# A nanobody interface on a Flavivirga OmpH family protein

The target was an OmpH family outer membrane protein from Flavivirga, or possibly one domain of it. The site addressed by the nanobody (VHH) was a helical surface on which charged residues lay among aliphatic and aromatic side chains.

Target sequence: MNLQKTILSLLFFIIASSVTFAQQDVDSQINDLIKKDNVMLTENDKSLKLTEEQTLKLKEAYKKLVLFENDLPRSKKKKKEAYREAMTPILSETMAYKRSLLTSKQLAAYNAYDAR

Starting nanobody: QVQLQESGGGLVQAGGSLRLSCAAAGRTISEFSMGWFRQAPGKEREFVGTMFRILKTIYYADSVKGRFIISRDNAKNTVYLQMNSLKPEDTAVYYCAAVTVDSSSGRVEQYWGQGTQVTVSS

Co-folded model of the target and the binder:
């Protein structure tokens, strides 16, 4: 597996998609991220939905991501560049972990969606 | 730039243990997610495990889970791979890797050691 390509792909997706941590409770934010993943995975093949095991593992990583963002100082949340710099490392790790959980078919579907 | 040097490889009987070390120079290992990979003769390089810098999650390949343990010693700037219950199929050159993302540019930085041979005999 080429870790560099995996991380690069995740960064492009996150920057382009404008991931938003709205004023929701933590569980709702986690569930929205999982729903977005399943939309991307199942666009062309419904059988590629995240398994229960994949979902549980990914929810744990998303919880850390959401809590990290909640703990950011207000000054870093106010400016787009500062926010991007603060979030990029944990977003890249979270996306690398996600890709490591996916099967080859799921990964191909995810990459195809991202290339649109 | 960071330089990585693996050590601790050798010949060991099946069922035995080895601890590999990955010493870093030039930059601190706390700047990186640190991983271990291996390559057996005639095979592609295989993921073994990684310790994510921020998530703090340690993830292992299924083939080594429960037998291998990744740890770090920041004072020695070193990452370890404790390998227990070794099997002949664990025979490979083991590589340490350091990966980080430059927050300002988004560029991925990736560094590899030169590898250390582990041979597990029956």
């Amino acid at each position: 597996m080429n870790l560099q390509k995996t991380i690069l792909s995740l960064l492009f997706f996150i920057i382009a998609s404008s991931v938003t941590f709205a004023q929701q409770d933590v569980d709702s934010q986690i569930n929205d991220l999982i729903k977005k993943d399943n939309v991307m995975l199942t666009e062309n093949d419904k059988s590629l939905k995240l398994t229960e095991e994949q979902t549980l593992k990914l929810k744990e990583a998303y919880k850390k991501l959401v809590l990290f963002e909640n703990d950011l100082p207000r000054s870093k949340k106010k400016k787009k560049e500062a926010y991007r710099e603060a979030m990029t490392p944990i977003l890249s790790e979270t996306m690398a972990y996600k890709r490591s959980l996916l099967t080859s078919k799921q990964l191909a579907a995810y990459n195809a969606y991202d290339a649109r | 730039q960071v330089q990585l040097q693996e050590s601790g490889g050798g010949l060991v009987q099946a069922g035995g243990s080895l601890r590999l070390s990955c010493a870093a120079a030039g930059r601190t290992i706390s700047e990186f997610s640190m991983g271990w990979f291996r390559q057996a003769p005639g095979k592609e390089r295989e993921f073994v495990g990684t310790m994510f810098r921020i998530l703090k999650t340690i993830y292992y390949a299924d083939s080594v889970k429960g037998r291998f343990i990744i740890s770090r010693d920041n004072a020695k700037n070193t990452v370890y791979l404790q390998m227990n219950s070794l099997k002949p199929e664990d025979t490979a050159v083991y590589y340490c890797a350091a990966v980080t993302v430059d927050s300002s540019s988004g560029r991925v930085e990736q560094y590899w050691g030169q590898g250390t041979q582990v041979t597990v005999s029956s």

The structures and outcomes described here were computed with a structural model and are plausible but untested predictions. Residues are numbered sequentially along each chain, without an antibody numbering scheme.

In the starting complex, target Glu93 formed hydrogen bonds with Ser33 in the nanobody's CDR1 loop and with the backbone of Arg53, Ile54 and Leu55 in CDR2. The side chains of CDR2 covered the surrounding surface, while Ser103 in CDR3 touched target Glu85. Each mutant was made from, and compared with, the best design so far, termed the parent.

## CDR2 around target Glu93 and the CDR3 edge

The Phe52Glu mutant ranked lower than the parent. Phe52 in CDR2 had rested against target Glu93, Ala96 and Tyr97, whereas the mutant could not be placed on the target with confidence. The substitution removed a hydrophobic ring and probably brought a negative charge close to the target's own glutamate.

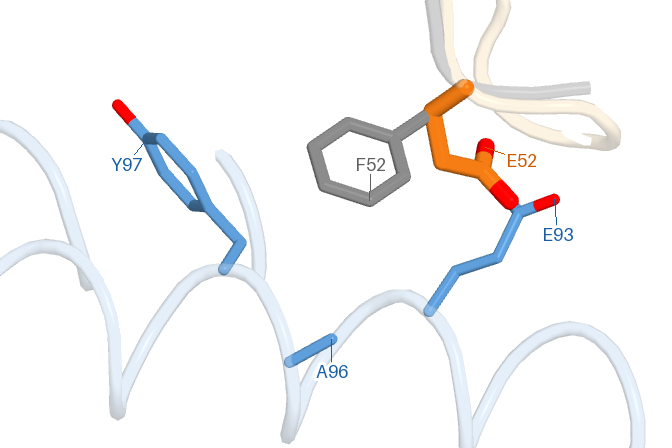
Phe52Glu overlaid on the parent pose, with the old side chain in gray, the new one in orange, and target Glu93, Ala96 and Tyr97 in blue. The close-ups each come from a single predicted structure, whose polar contacts are dashed; the text follows the consensus of the predictions, so the two can differ.

Ile54Lys also ranked lower. Besides its backbone hydrogen bond, the isoleucine had packed against target Pro89, Ile90 and Glu93. No reliable pose emerged with lysine, suggesting that a possible salt bridge to the glutamate could not compensate for placing a charge against nonpolar side chains.

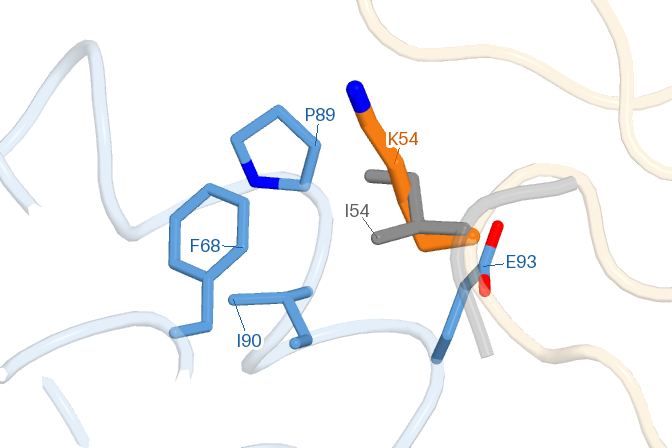
Ile54Lys overlaid on the parent pose, with target Phe68, Pro89, Ile90 and Glu93.

In CDR3, Ser103Lys lowered the ranking. The serine had touched target Glu85, so a lysine might have been expected to pair with that acid, yet the mutant's placement was uncertain. The contacts did not explain this result.

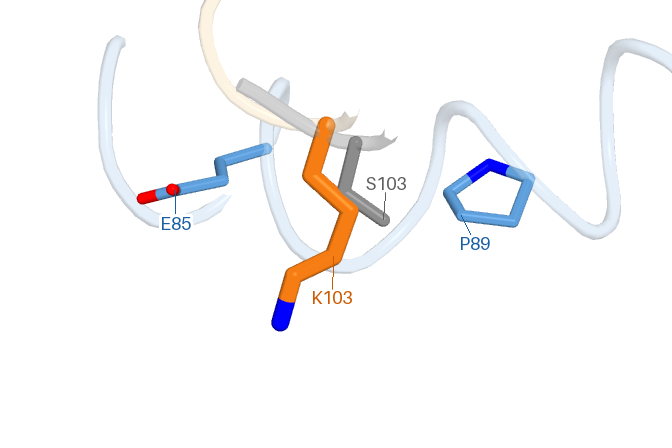
Ser103Lys beside target Glu85 and Pro89.

Back in CDR2, Phe52Arg ranked below the parent. The ring's contacts with target Glu93, Ala96 and Tyr97 gave way to a poorly defined complex. Since both signs of charge had now fared badly here, lost hydrophobic packing was a likelier common cause than charge repulsion.

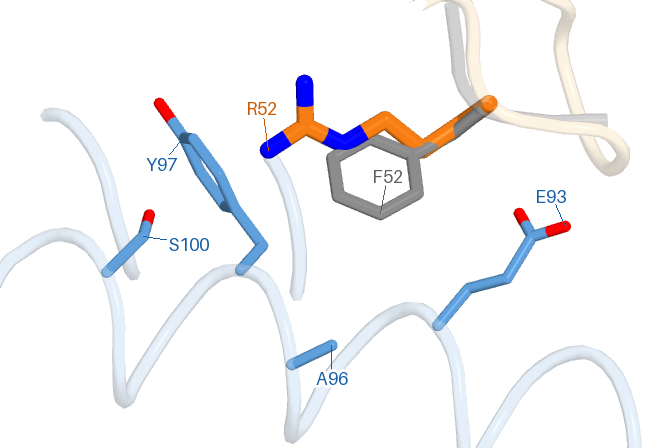
Phe52Arg overlaid on the parent pose, with target Glu93, Ala96, Tyr97 and Ser100.

The Leu55Arg mutant ranked lower as well. Leu55 had lain against target Lys64, Ile90 and Glu93, with backbone hydrogen bonds to the lysine and the glutamate. Arginine yielded no dependable pose, perhaps because its long, charged side chain did not fit the space that leucine occupied.

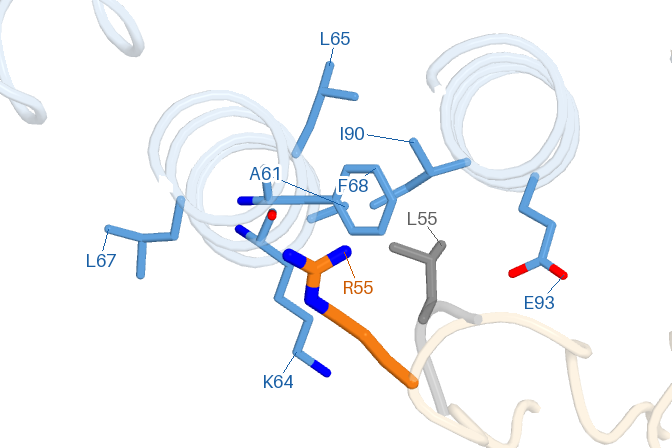
Leu55Arg overlaid on the parent pose, with target residues including Lys64, Phe68, Ile90 and Glu93.

Leu55Val likewise fell below the parent. Although valine preserved the aliphatic character, the leucine's contacts with target Lys64, Ile90 and Glu93 were not confidently reproduced. Valine is shorter and branches next to the backbone, so it may have lacked the necessary reach or disturbed the hydrogen-bonded loop.

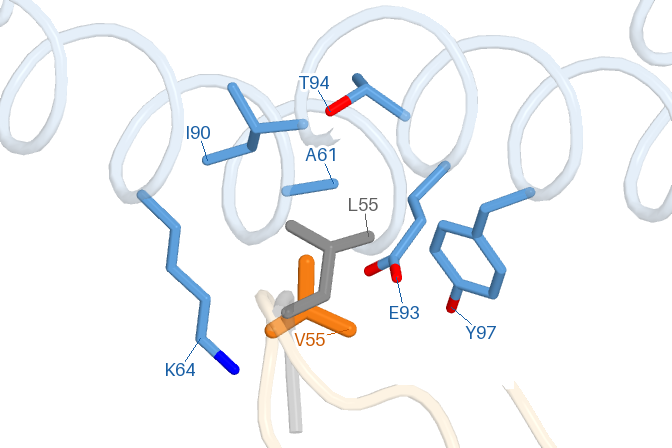
Leu55Val overlaid on the parent pose, with target residues including Lys64, Ile90, Glu93 and Thr94.

With Leu55Phe, the ranking was again lower. A broad, rigid ring replaced the leucine beside target Lys64 and Ile90, and the model found no convincing arrangement. Together, the substitutions at this position suggested that leucine's shape mattered as well as its hydrophobicity.

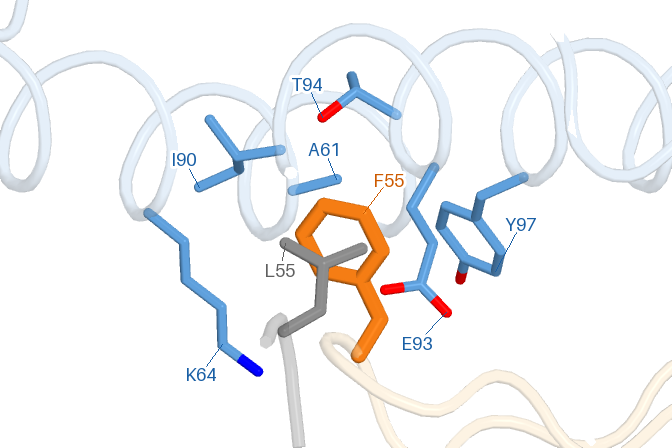
Leu55Phe among target Ala61, Lys64, Ile90, Glu93, Thr94 and Tyr97.

Arg53Tyr ranked lower than the parent. Arg53 had engaged target Glu93 only through its backbone, which tyrosine could in principle also do, so the contacts did not account for the mutant's uncertain pose. The arginine may have supported the loop's conformation or complemented the nearby negative charge.

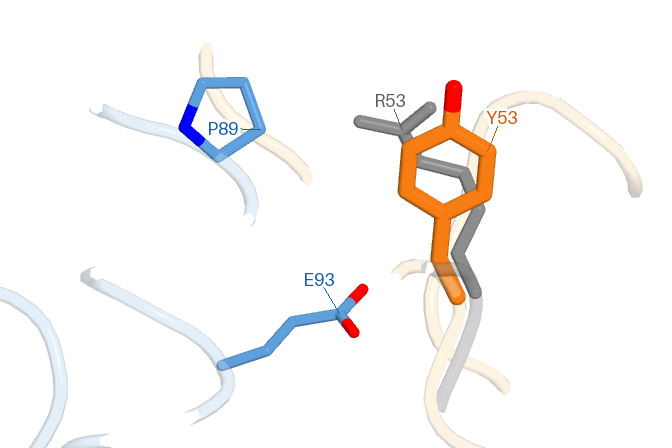
Arg53Tyr overlaid on the parent pose, with target Pro89 and Glu93.

Ile54Leu ranked higher and became the new parent. Leucine kept the packing against target Pro89, Ile90 and Glu93, along with the backbone hydrogen bond. Elsewhere, nanobody Ser103 gained contact with target Pro89, while nanobody Leu55 ceased to pack against target Lys64. Moving the side-chain branch one carbon outward may have let the loop settle more comfortably on the same patch.

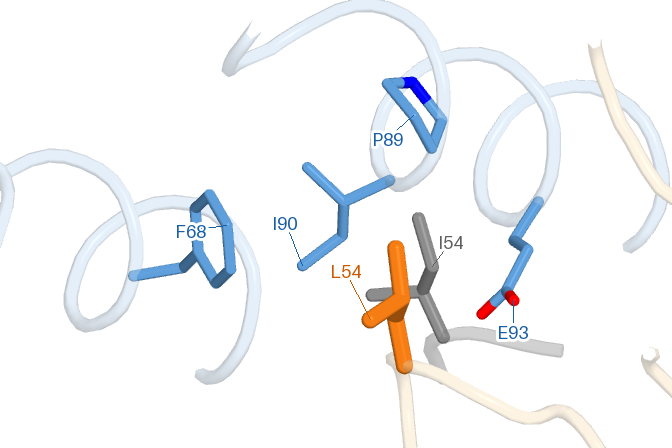
Ile54Leu beside target Phe68, Pro89, Ile90 and Glu93.

## CDR2 along the target helix from Pro89 to Ser100

Tyr59Phe ranked about level with the new parent and was not retained. The tyrosine had contacted target Tyr97, Ser100 and Leu101, and phenylalanine kept all but the last. The pose shifted, with nanobody Val101 replacing Ser103 against target Pro89. The hydroxyl therefore appeared dispensable, at least when the ring remained.

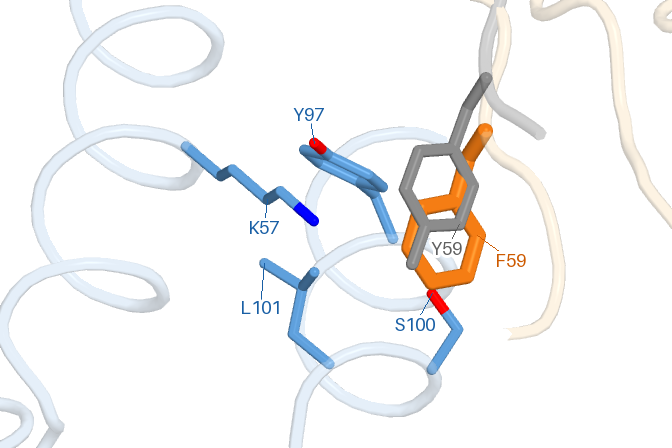
Tyr59Phe with target Lys57, Tyr97, Ser100 and Leu101.

Phe52Tyr left the ranking essentially unchanged, and the parent was kept. The new ring still met target Glu93 and Tyr97, although no longer Ala96. Its hydroxyl gained no hydrogen bond to the target, consistent with tyrosine serving simply as another largely hydrophobic ring.

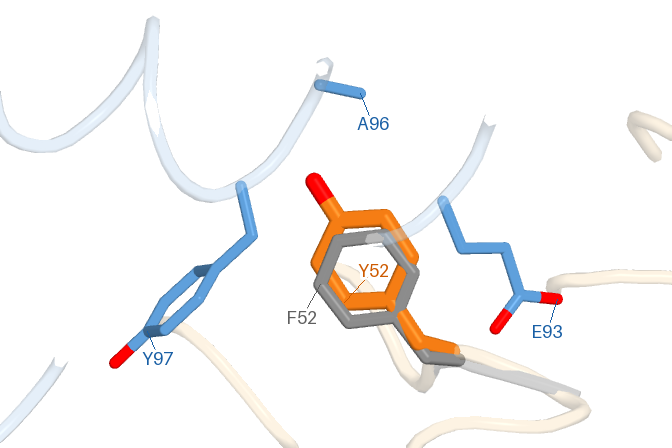
Phe52Tyr beside target Glu93, Ala96 and Tyr97.

The Leu54Pro mutant ranked far lower. Leu54 had both covered target Pro89 and Ile90 and hydrogen-bonded through its backbone to target Glu93, whereas proline gave no credible pose. Proline lacks an amide hydrogen and restricts the backbone, so it probably removed that bond and distorted the surrounding loop.

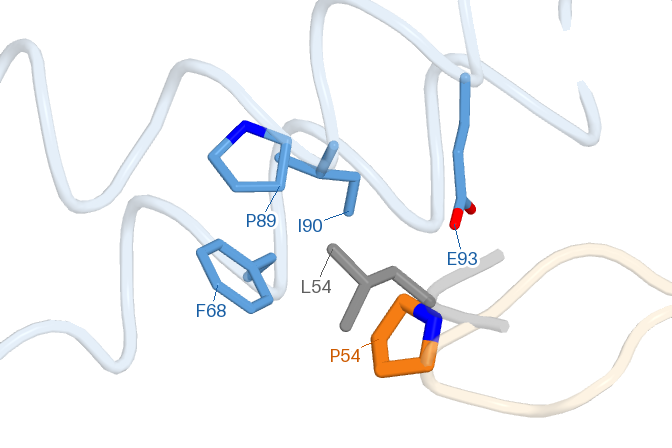
Leu54Pro overlaid on the parent pose, with target Phe68, Pro89, Ile90 and Glu93.

Phe52His also ranked far below the parent. No well-defined interface replaced the phenylalanine's packing against target Glu93, Ala96 and Tyr97. Histidine is aromatic but smaller and much more polar, which suggested that a ring alone was insufficient.

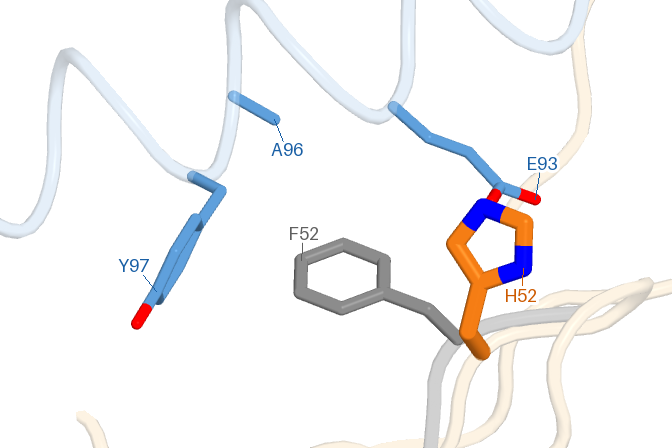
Phe52His overlaid on the parent pose, with target Glu93, Ala96 and Tyr97.

A far lower ranking followed Phe52Asn as well. A short polar amide took the place of the ring beside target Glu93 and Tyr97, and the nanobody could not be positioned reliably. As with glutamate, arginine and histidine, the likely shortcoming was too much polarity at a position suited to nonpolar surface.

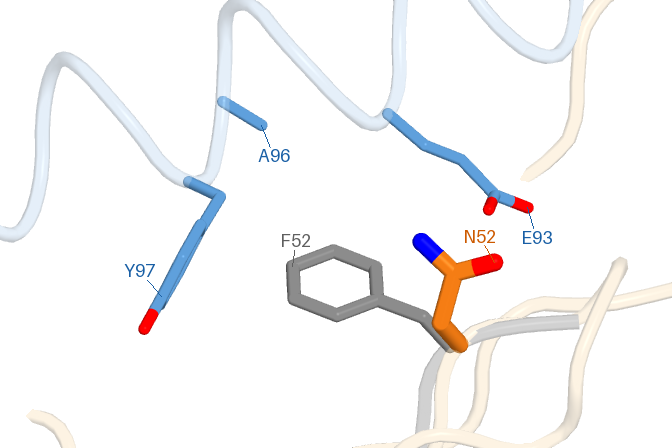
Phe52Asn overlaid on the parent pose, with target Glu93, Ala96 and Tyr97.

Phe52Leu ranked higher and was carried forward alongside Ile54Leu. Leucine packed only against target Glu93, giving up Ala96 and Tyr97, while nanobody Leu55 regained its packing against target Lys64. A smaller footprint at one position could thus accompany a better design. Leucine may have supplied enough hydrophobic surface while allowing its neighbours to sit more favorably.

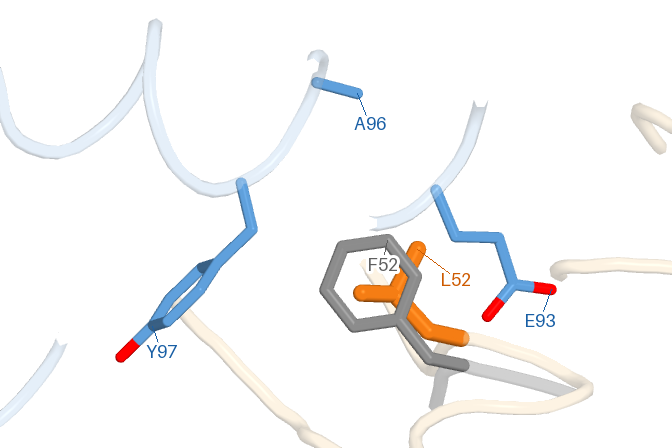
Phe52Leu beside target Glu93, Ala96 and Tyr97.

## The surface around target Tyr97 and the CDR3 loop

Thr57Ile, in CDR2, ranked far higher and became the parent. The threonine had touched only target Tyr97; isoleucine kept that contact and also reached target Ala61. Both residues branch next to the backbone, but isoleucine carries an ethyl group where threonine has a hydroxyl. It probably preserved the local conformation while extending nonpolar packing between the target's aromatic ring and the alanine's methyl group.

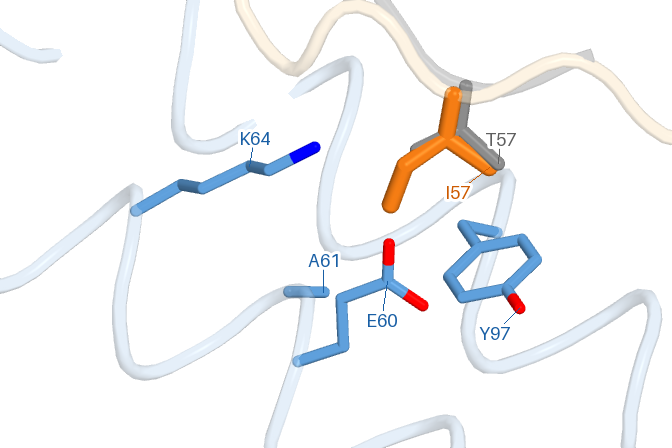
Thr57Ile with target Glu60, Ala61, Lys64 and Tyr97.

In CDR3, Ser105Thr made no appreciable difference to the ranking and was not kept. Neither serine nor threonine maintained contact with the target, so the added methyl group presumably had nothing there to pack against or obstruct.

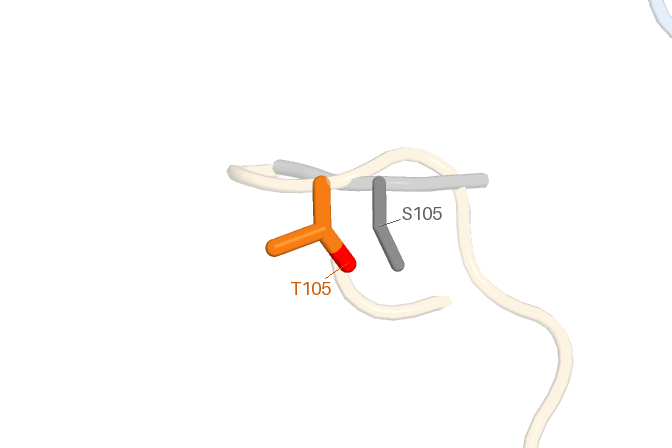
Ser105Thr, with no target residue near enough to be drawn.

Leu52Tyr ranked about the same as the parent, which therefore kept its leucine. Tyrosine retained the contact with target Glu93 and added target Tyr97. Nanobody Leu55 exchanged target Thr94 for Ala61, while nanobody Ile57 reached target Glu60 and nanobody Tyr59 reached target Leu101. These broader contacts brought no evident benefit. Tyrosine had earlier matched phenylalanine and now matched leucine, so the order among these side chains may have depended on the rest of the loop.

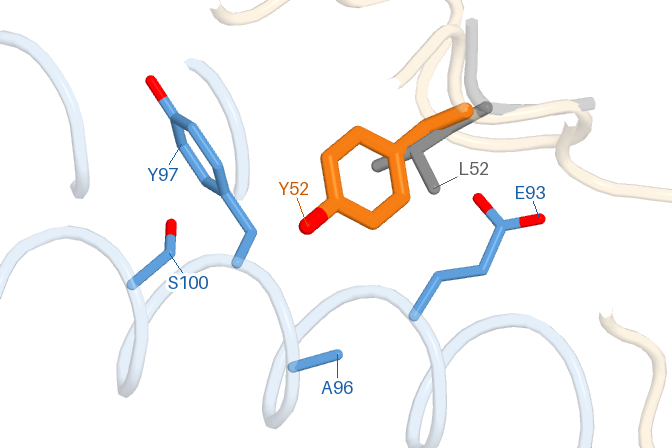
Leu52Tyr beside target Glu93, Ala96, Tyr97 and Ser100.

## The interface as a whole

The best design combined Phe52Leu, Ile54Leu and Thr57Ile, all in CDR2. It ranked far higher than the starting nanobody, and its interface was predicted with confidence.

Final nanobody: QVQLQESGGGLVQAGGSLRLSCAAAGRTISEFSMGWFRQAPGKEREFVGTMLRLLKIIYYADSVKGRFIISRDNAKNTVYLQMNSLKPEDTAVYYCAAVTVDSSSGRVEQYWGQGTQVTVSS

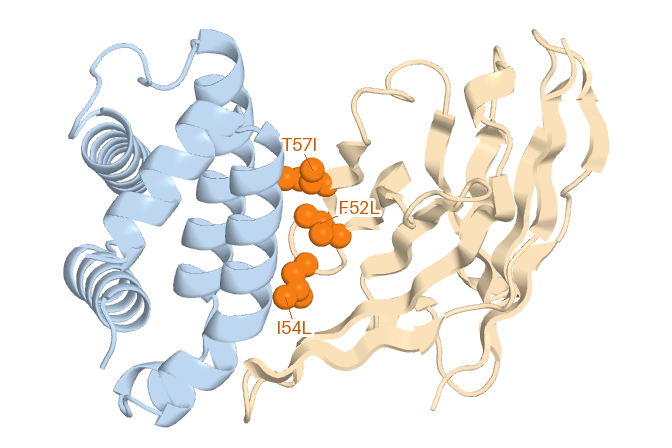
The final complex, with the target in pale blue, the nanobody in pale orange, and the side chains changed by Phe52Leu, Ile54Leu and Thr57Ile as orange spheres.

The predictions favored a binder that met target Glu93 with hydrogen bonds and surrounded it with hydrophobic side chains. The bonds came from nanobody Ser33 and the backbone of Arg53, Leu54 and Leu55, with the last also bonding to target Lys64. In CDR3, Val101 and Ser103 rested against target Pro89. Nanobody Ser33 and Val101 were never varied, so their importance was inferred from structure alone.

Within CDR2, the predictions favored leucine at position 54, over target Pro89 and Ile90, and leucine at position 55, against target Ile90 and Thr94. Isoleucine at position 57, spanning target Ala61 and Tyr97, gave the largest single gain. Position 52 suited a substantial, mostly nonpolar side chain, with leucine and tyrosine comparable in the final background. Position 59 accepted either tyrosine or phenylalanine against target Tyr97 and Ser100.

The predictions disfavored charged or small polar residues at nanobody position 52, proline at 54, a shorter or bulkier replacement for Leu55, and tyrosine in place of Arg53. They also gave no support to adding positive charge opposite the target's glutamates, since the arginine or lysine introduced at nanobody positions 52, 54, 55 and 103 ranked lower in every case. Despite the charged residues at this site, the predicted gains all came from aliphatic side chains of suitable shape.